# An antibody Fv against the UPF0235 protein DDG59_06610

An aspartate on a helix near the C-terminus marked this site on DDG59_06610, a bacterial UPF0235 protein. Several residues of the starting antibody's heavy chain converged on it. Nothing was tested at the bench: all structures and effects on binding were computed predictions.

Target: MTMRTERKFHDSSGGTAFVVRVVPKSARNEVAELMSDGTVRIHLTAPPVEGKANRQLIEFLADLFQVKASRVAILAGEKSKEKIISVEGLSPTAVEKILRDNIRDK

Starting design: VH: QVQLVQSGAEVKKPGASVKVSCKASGYTSTRGPIQWVRQAPGQGLEWMGEIYTKTGMTEYTENFKDRVTMTRDTSTSTVYMELSSLRSEDTAVYYCARPLGYSSSKPLTVVWGQGTLVTVSS VL: DIQMTQSPSSLSASVGDRVTITCGASENILDFLNWYQQKPGKAPKLLIYGADDLADGVPSRFSGSGSGTDFTLTISSLQPEDFATYYCQNTYYGKYTFGQGTKVEIK

Predicted structure:
Amino acid sequence: MTMRTERKFHDSSGGTAFVVRVVPKSARNEVAELMSDGTVRIHLTAPPVEGKANRQLIEFLADLFQVKASRVAILAGEKSKEKIISVEGLSPTAVEKILRDNIRDK
Amino acid sequence: QVQLVQSGAEVKKPGASVKVSCKASGYTSTRGPIQWVRQAPGQGLEWMGEIYTKTGMTEYTENFKDRVTMTRDTSTSTVYMELSSLRSEDTAVYYCARPLGYSSSKPLTVVWGQGTLVTVSS
Amino acid sequence: DIQMTQSPSSLSASVGDRVTITCGASENILDFLNWYQQKPGKAPKLLIYGADDLADGVPSRFSGSGSGTDFTLTISSLQPEDFATYYCQNTYYGKYTFGQGTKVEIK
Repeated sequence: MTMRTERKFHDSSGGTAFVVRVVPKSARNEVAELMSDGTVRIHLTAPPVEGKANRQLIEFLADLFQVKASRVAILAGEKSKEKIISVEGLSPTAVEKILRDNIRDK
Repeated sequence: QVQLVQSGAEVKKPGASVKVSCKASGYTSTRGPIQWVRQAPGQGLEWMGEIYTKTGMTEYTENFKDRVTMTRDTSTSTVYMELSSLRSEDTAVYYCARPLGYSSSKPLTVVWGQGTLVTVSS
Repeated sequence: DIQMTQSPSSLSASVGDRVTITCGASENILDFLNWYQQKPGKAPKLLIYGADDLADGVPSRFSGSGSGTDFTLTISSLQPEDFATYYCQNTYYGKYTFGQGTKVEIK
């Protein structure tokens, strides 16, 4: 039996959903880590002010995935550090490959 | 300014393999896949596959998955595309390409290598 | 696989003409459609990404429109340097398929 990794990046009608944990007020915008439970830890420079970090997150992910910002949405956890993100037009495999290739260097 | 520089033209016999290199040059750290596209004489563009340079993960089209291998050498910023079991129909110019643009304030662009002619002659 | 069909296969037009090229996808690809320009002996050049966004350094006489299955590239006033072959490319779901190309010749 394979690991349960496919549940970490879920196929969502025409796209992919995954969990993000946001760390605000960081030195730079980056993908910091793919955690063992499938959560993607993302550092953002924006302060933890409602709206600012969320807009920056959407823009950062849209640029990372090379899609229009309208293709990235916060499905849940808008006021939480942990959010469910959807990206239209990309498969779970593509999303995972892009994220892994962009994890920060230490 | 980022450039992709490919290895020189190759002449091969049917049944042989060819390995084309694509080296990123210019002072910048770039991420994202390197894609391979070929074009037979007088024909259109055909996407072959891609390699993610940090992880080495690949994706190949069905047409090439049994004959193509893409690898990378992160220390030299170089990727390689190897096509085996060559046929005359594989005669083409082979391009590497990399999309650039990681900010919503920068429009997307794609950097292309100069192309590598591979001629397969019986 | 998603098939991309361009129309016309070739056209001739005069400098200053408005030129329209179409691209049809066999399935809904949302706006995941690029347009490329290729001149003889050169690598392709990205013109339009995401169906309607201009790539870096591309003149504003180029525009793209459409979504779903029907897409259009327009050159509002054809210039001598626009003599080239144009390709659409599907990018939906990481599936990168090109149309067969449209050759634009200047009269």

Binder residues are labelled VH or VL and numbered sequentially along each chain; unlabelled residues, such as that aspartate, D101, belong to the target. Each mutant was made from, and compared with, the working design, meaning the best one so far.

## 1. VH T55K

With VH T55K, the binder was predicted to grip the target far worse. In CDR-H2, threonine had hydrogen-bonded to D101 through both side chain and backbone. Lysine kept only the backbone bond, lay against R100 and D101, and the pose shifted. Despite its complementary charge, it was probably too long to replace a short hydroxyl.

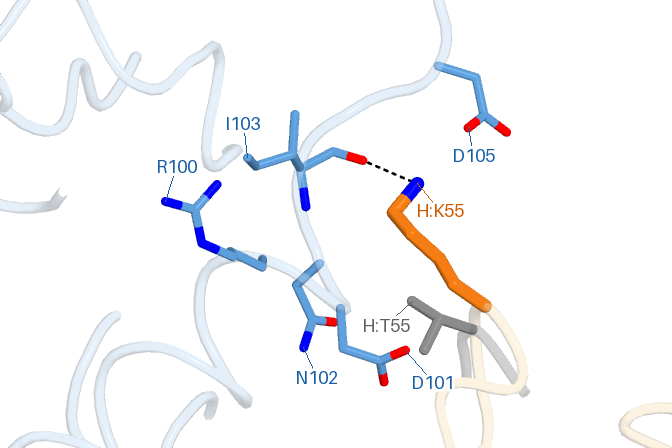
VH T55K near R100 and D101, with the old binder laid onto the new pose (old side chain gray, new orange, target residues blue). Here and below, any dashes link polar atoms that lie close in one sampled model; the text goes by what most predictions agree on, which may be fewer bonds.

## 2. VH T53L, VH K54H and VL Y93G

With VH T53L, VH K54H and VL Y93G installed, the binder was expected to be far inferior. No reliable pose emerged. VH T53 had only grazed D101, whereas VH K54 had paired with D105. In CDR-L3, VL Y93 had covered G14, G15 and G89 through S91. Losing that ring was a plausible cause, though it was not tested alone.

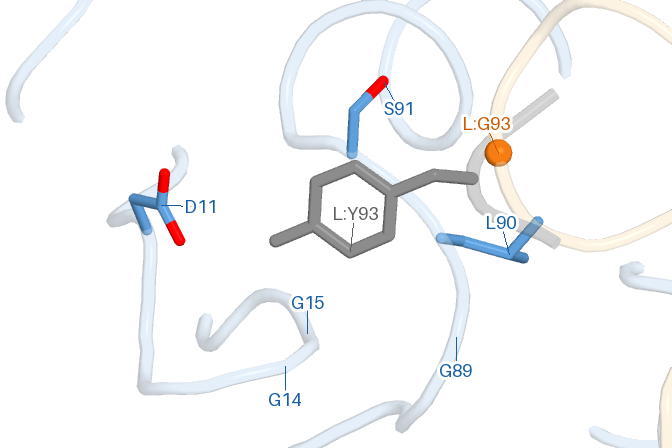
VL Y93G laid onto the earlier pose, near D11, G14, G15 and G89.

## 3. VL Y92N and VL Y93N

Under VL Y92N and VL Y93N, the modelled interface became weaker. VL N92 scarcely reached G89, where tyrosine had rested. VL N93 bonded to the backbone of G89 and S91 but gave up the ring's packing and its hydrogen bond to D11. Small polar groups seemed a poor substitute for aromatic cover on these glycine-rich loops.

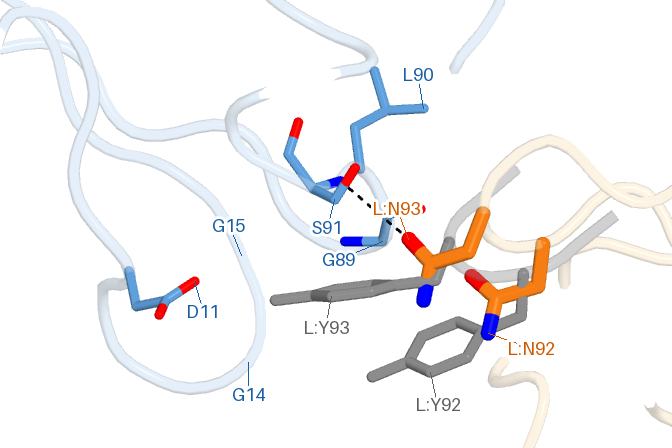
VL Y92N and VL Y93N beside G14, G15, G89 and S91.

## 4. VH T55F and VH S104H

Carrying VH T55F and VH S104H, the mutant was predicted to bind far more weakly than the working design. Phenylalanine still touched R100 but lost the hydrogen bonds to D101. In CDR-H3, histidine lost serine's backbone bond to D63 and found no lasting partner. Either bulky replacement could have been responsible.

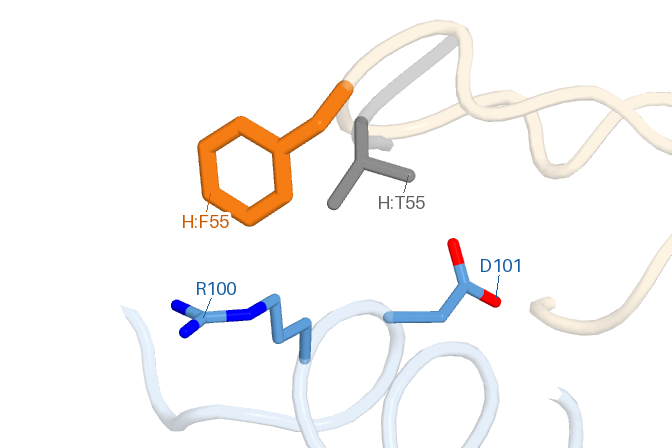
VH T55F beside R100 and D101.

## 5. VH G32L

VH G32L was computed to be highly detrimental to binding. This CDR-H1 glycine had offered a backbone hydrogen bond to D101. Leucine lost it and leaned on Q66 instead, suggesting that the loop's close approach to D101 depended on having no side chain here.

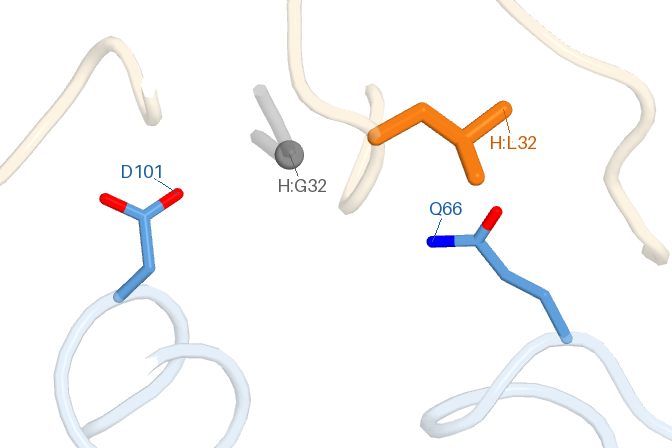
VH G32L with Q66 and D101.

## 6. VH T53G, VH S103D and VL F32L

With VH T53G, VH S103D and VL F32L, the predicted grip was worse. VH position 53 remained marginal to D101, while VH D103 lost serine's faint contact with D63, perhaps through charge repulsion. In CDR-L1, VL F32 had spanned V67, R71, E88 and G89; leucine reached only G89. That was the clearest loss, although the mutations were not separated.

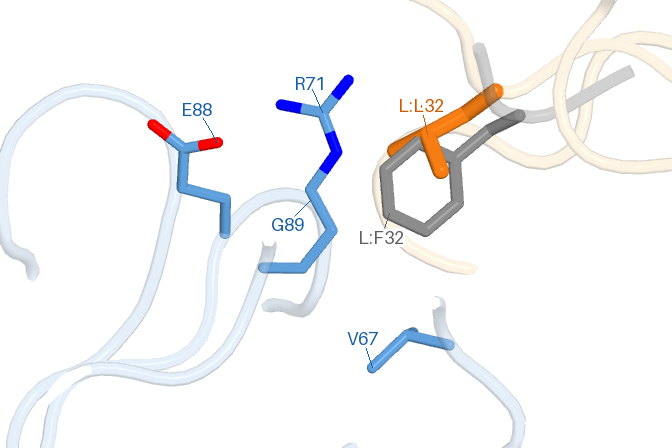
VL F32L among V67, R71, E88 and G89.

## 7. VH S104V and VL Y93I

With VH S104V and VL Y93I installed, the model gave a far inferior binder that it could not place with confidence. Valine replaced the serine bonded to D63, and isoleucine replaced the ring over G14 and G15. A branched side chain may have fitted poorly against either surface.

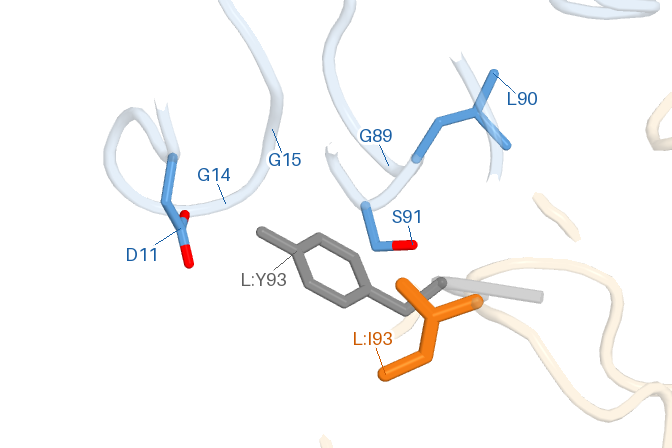
VL Y93I laid onto the earlier pose, near G14, G15 and G89.

## 8. VH R31Y

Under VH R31Y, the predicted interface became much weaker. The CDR-H1 arginine had lain against N102, bonded to the backbone of N102 and I103, and formed a salt bridge with D105. The mutant's pose was uncertain, but tyrosine lacked the charge and flexible reach that presumably suited the helix end.

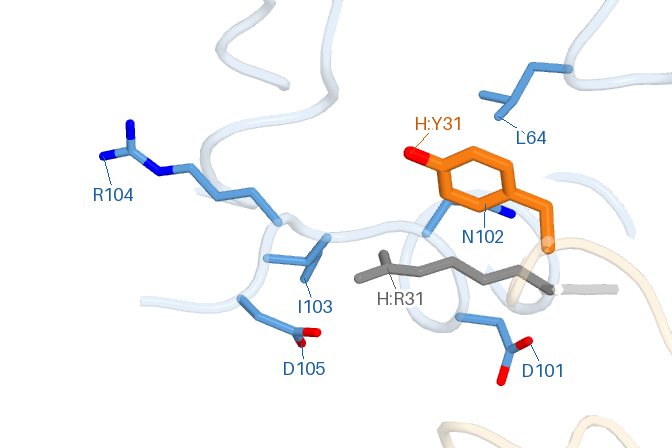
VH R31Y laid onto the earlier pose, near N102, I103 and D105.

## 9. VH Y52I

Carrying VH Y52I, the Fv was expected to be a far weaker binder. The CDR-H2 tyrosine had rested across K97, I98 and D101 on the helix face. Isoleucine gave no dependable pose, suggesting that hydrophobicity could not replace the ring's breadth.

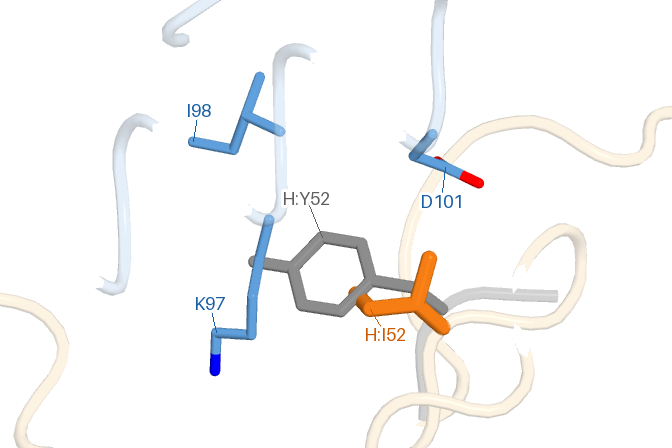
VH Y52I with K97, I98 and D101.

## 10. VH K54L

VH K54L was predicted to be roughly neutral for binding. Leucine kept the packing on D101 but lost the hydrogen bonds to D101 and I103 and the salt bridge with D105. Elsewhere, VH E50 gained a salt bridge with K97 while other polar contacts lapsed. The lysine's charge thus appeared dispensable. The starting sequence remained the working design.

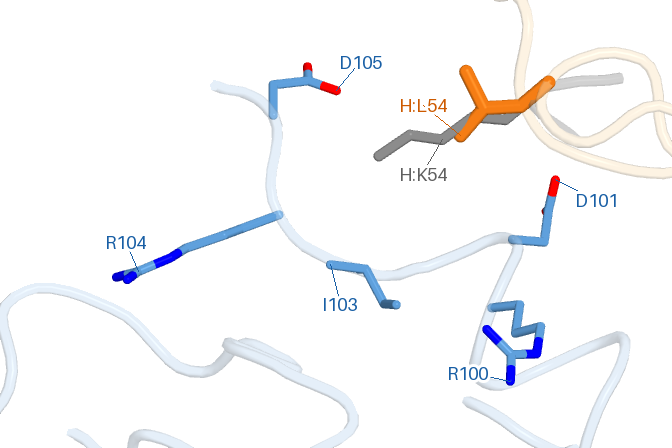
VH K54L near D101, I103 and D105.

## 11. VH Y52K and VL G94Y

With VH Y52K and VL G94Y, the binder was modelled as gripping far worse, and its position was unresolved. Lysine removed the ring from the helix and would have brought positive charge near K97. Tyrosine added bulk where glycine had just brushed G89. Either change might have disrupted docking.

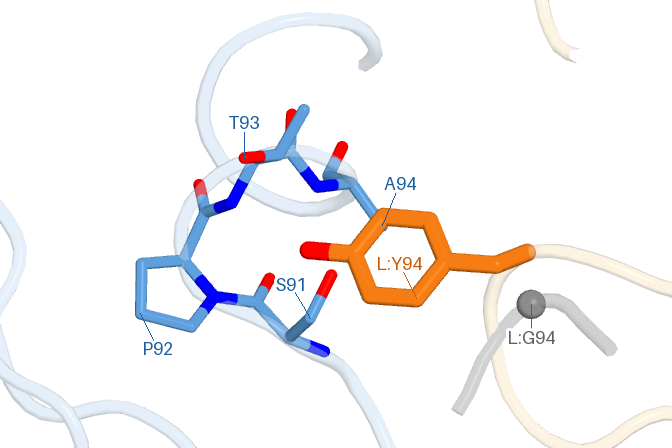
VL G94Y laid onto the earlier pose, near S91, P92, T93 and A94.

## 12. VH R31D

With VH R31D installed, the binder was predicted to be greatly inferior, with no trustworthy pose. Aspartate would have faced D105 and backbone carbonyls with an unfavorable charge. Since neutral tyrosine had also fared badly, the loss of arginine itself probably mattered beyond any repulsion.

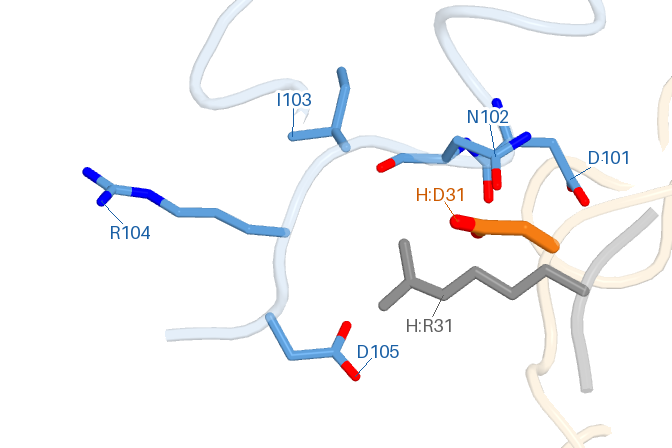
VH R31D laid onto the earlier pose, near D101, N102 and D105.

## 13. VH S104E and VL Y92F

Under VH S104E and VL Y92F, the computed interface became far weaker, and no convincing complex formed. Phenylalanine retained the ring that had touched G89, whereas glutamate introduced an acid near D63. Glutamate was the likelier cause on chemical grounds, but neither mutation was tried alone.

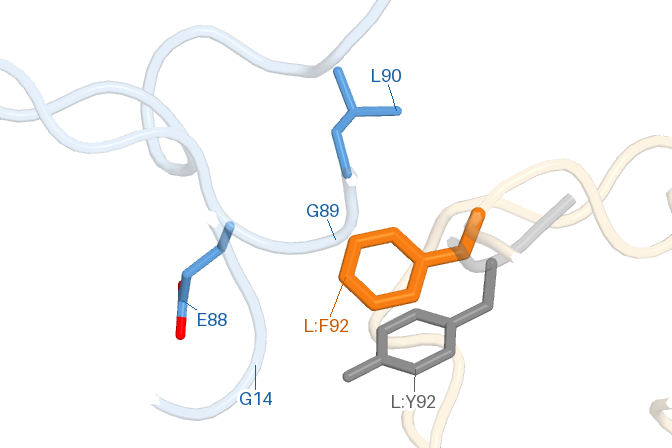
VL Y92F laid onto the earlier pose, near E88, G89 and L90.

## 14. VH T55S and VH P99T

Carrying VH T55S and VH P99T, the mutant was predicted to be a stronger binder than the working design. Serine preserved the hydrogen bonds to D101 while giving up the packing on R100, consistent with a preference for a small hydroxyl. In CDR-H3, threonine reached Q66, where proline had made no stable target contact. Their contributions could not be separated, and both entered the working design.

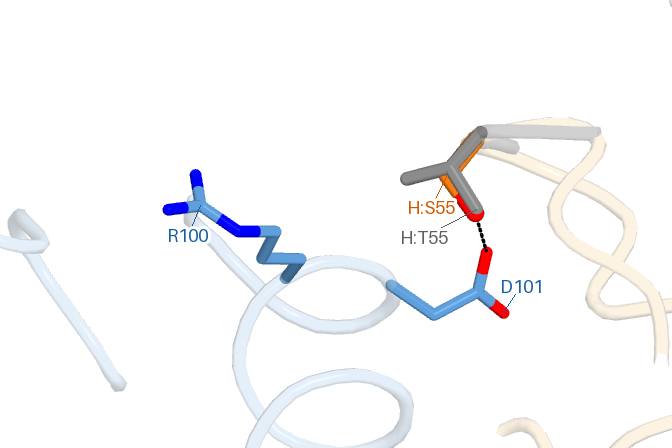
VH T55S beside R100 and D101.

## 15. VL G50N

VL G50N was predicted to be beneficial for binding. The CDR-L2 glycine had made a backbone hydrogen bond to K68. Asparagine instead lay against K68 and bonded to the backbone of Q66, so its compact amide apparently suited this loop. The gain came despite the loss of the VH S55 side-chain bond to D101 and the VL D31 salt bridge with K68. The mutation was carried forward.

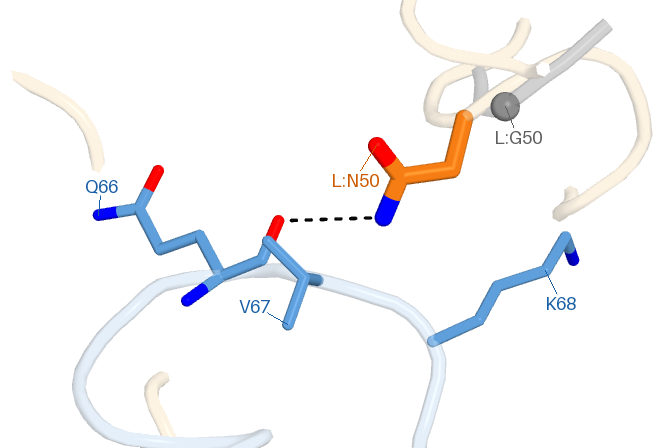
VL G50N beside Q66, V67 and K68.

## 16. VH T53P, VH K54R and VL Y93W

With VH T53P, VH K54R and VL Y93W, the binder was expected to grip the target better. Proline made no steady contact, though it may have stiffened CDR-H2. Arginine bonded to the backbone of D101 and I103 and kept the D105 salt bridge. Tryptophan lost tyrosine's hydrogen bonds to D11 and G15, but covered the same loops, packed against D11 and added a backbone bond to S91. VH E50 also paired with K97. Broader aromatic cover plausibly helped, but credit belonged to the set, and all three joined the working design.

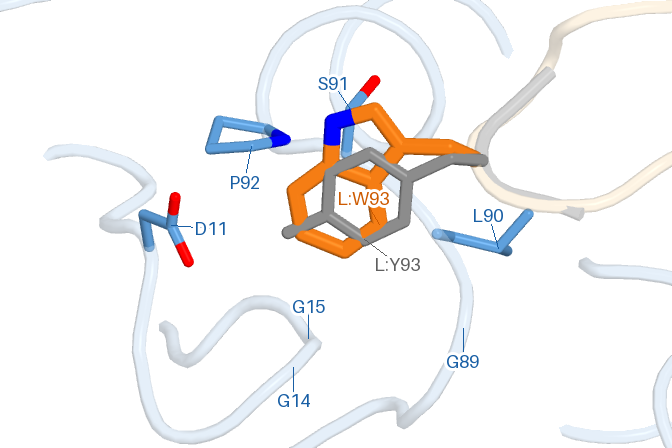
VL Y93W against D11, G14, G15, G89, L90 and S91.

## 17. VH T99P, VL N50G and VL W93Y

With the reversions VH T99P, VL N50G and VL W93Y installed, the binder was predicted to be inferior. Proline lost what had become a faint contact with Q66, and glycine lost the bond to Q66 and most contact with K68. Tyrosine regained its bonds to D11 and G15, but VL F32 no longer packed on R71 or L90. The result supported the replaced residues as a group, and they were retained.

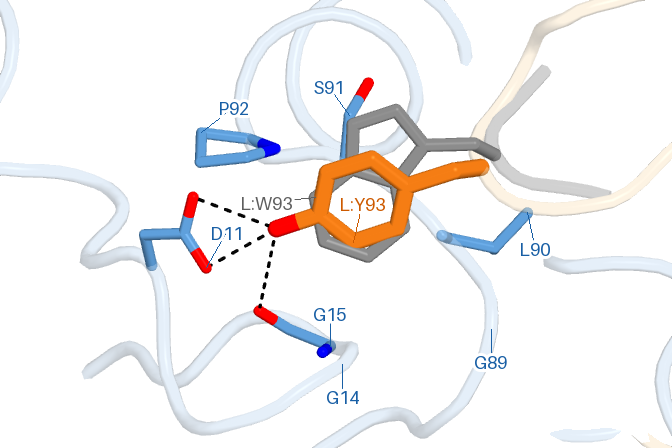
VL W93Y against D11, G14, G15, G89, L90 and S91.

## The resulting design

Mutant 16 was the best overall, predicted to bind far better than the start, with a confidently modelled interface. It carried VH T53P, VH K54R, VH T55S, VH P99T, VL G50N and VL Y93W.

Final design: VH: QVQLVQSGAEVKKPGASVKVSCKASGYTSTRGPIQWVRQAPGQGLEWMGEIYPRSGMTEYTENFKDRVTMTRDTSTSTVYMELSSLRSEDTAVYYCARTLGYSSSKPLTVVWGQGTLVTVSS VL: DIQMTQSPSSLSASVGDRVTITCGASENILDFLNWYQQKPGKAPKLLIYNADDLADGVPSRFSGSGSGTDFTLTISSLQPEDFATYYCQNTYWGKYTFGQGTKVEIK

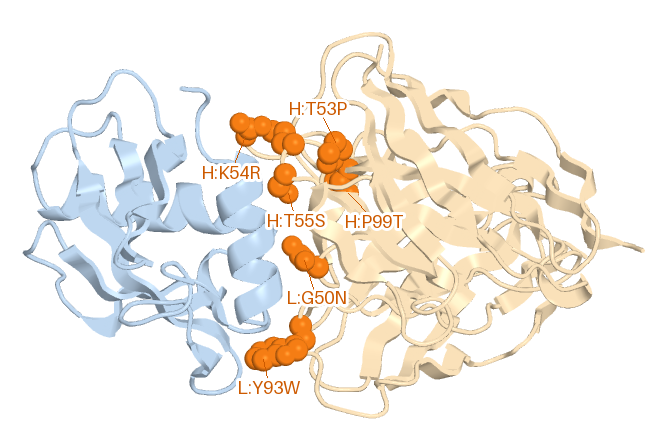
The final complex, with the target pale blue, the binder pale orange and side chains differing from the start as orange spheres.

## What this target wants

On the helix bearing D101, the predictions favored VH G32 for close backbone approach and VH Y52 for a ring across K97 and I98. They also favored VH R31, although its final contact was only with N102, so its salt bridge was not the whole explanation. VH position 55 did best with serine or threonine. VH position 54 was more tolerant: leucine matched lysine, and the best design used arginine. The acids VH E50 and VH E59 complemented K97.

On the loops, the predictions favored aromatics: VL F32 across V67, R71 and E88 through L90, VL Y92 at G89, and tryptophan or tyrosine at VL position 93. VL N50 suited Q66 and K68, while VL D31, VL D52 and VL D53 met the positive charges of R71 and K68.

The changes to avoid, by these predictions, were replacing VH R31 or VH Y52 and adding bulk at VH positions 32 or 55. Stripping the light chain's rings, enlarging VH S104 and placing acids near D63 also looked unfavorable, though those changes were only seen in combination.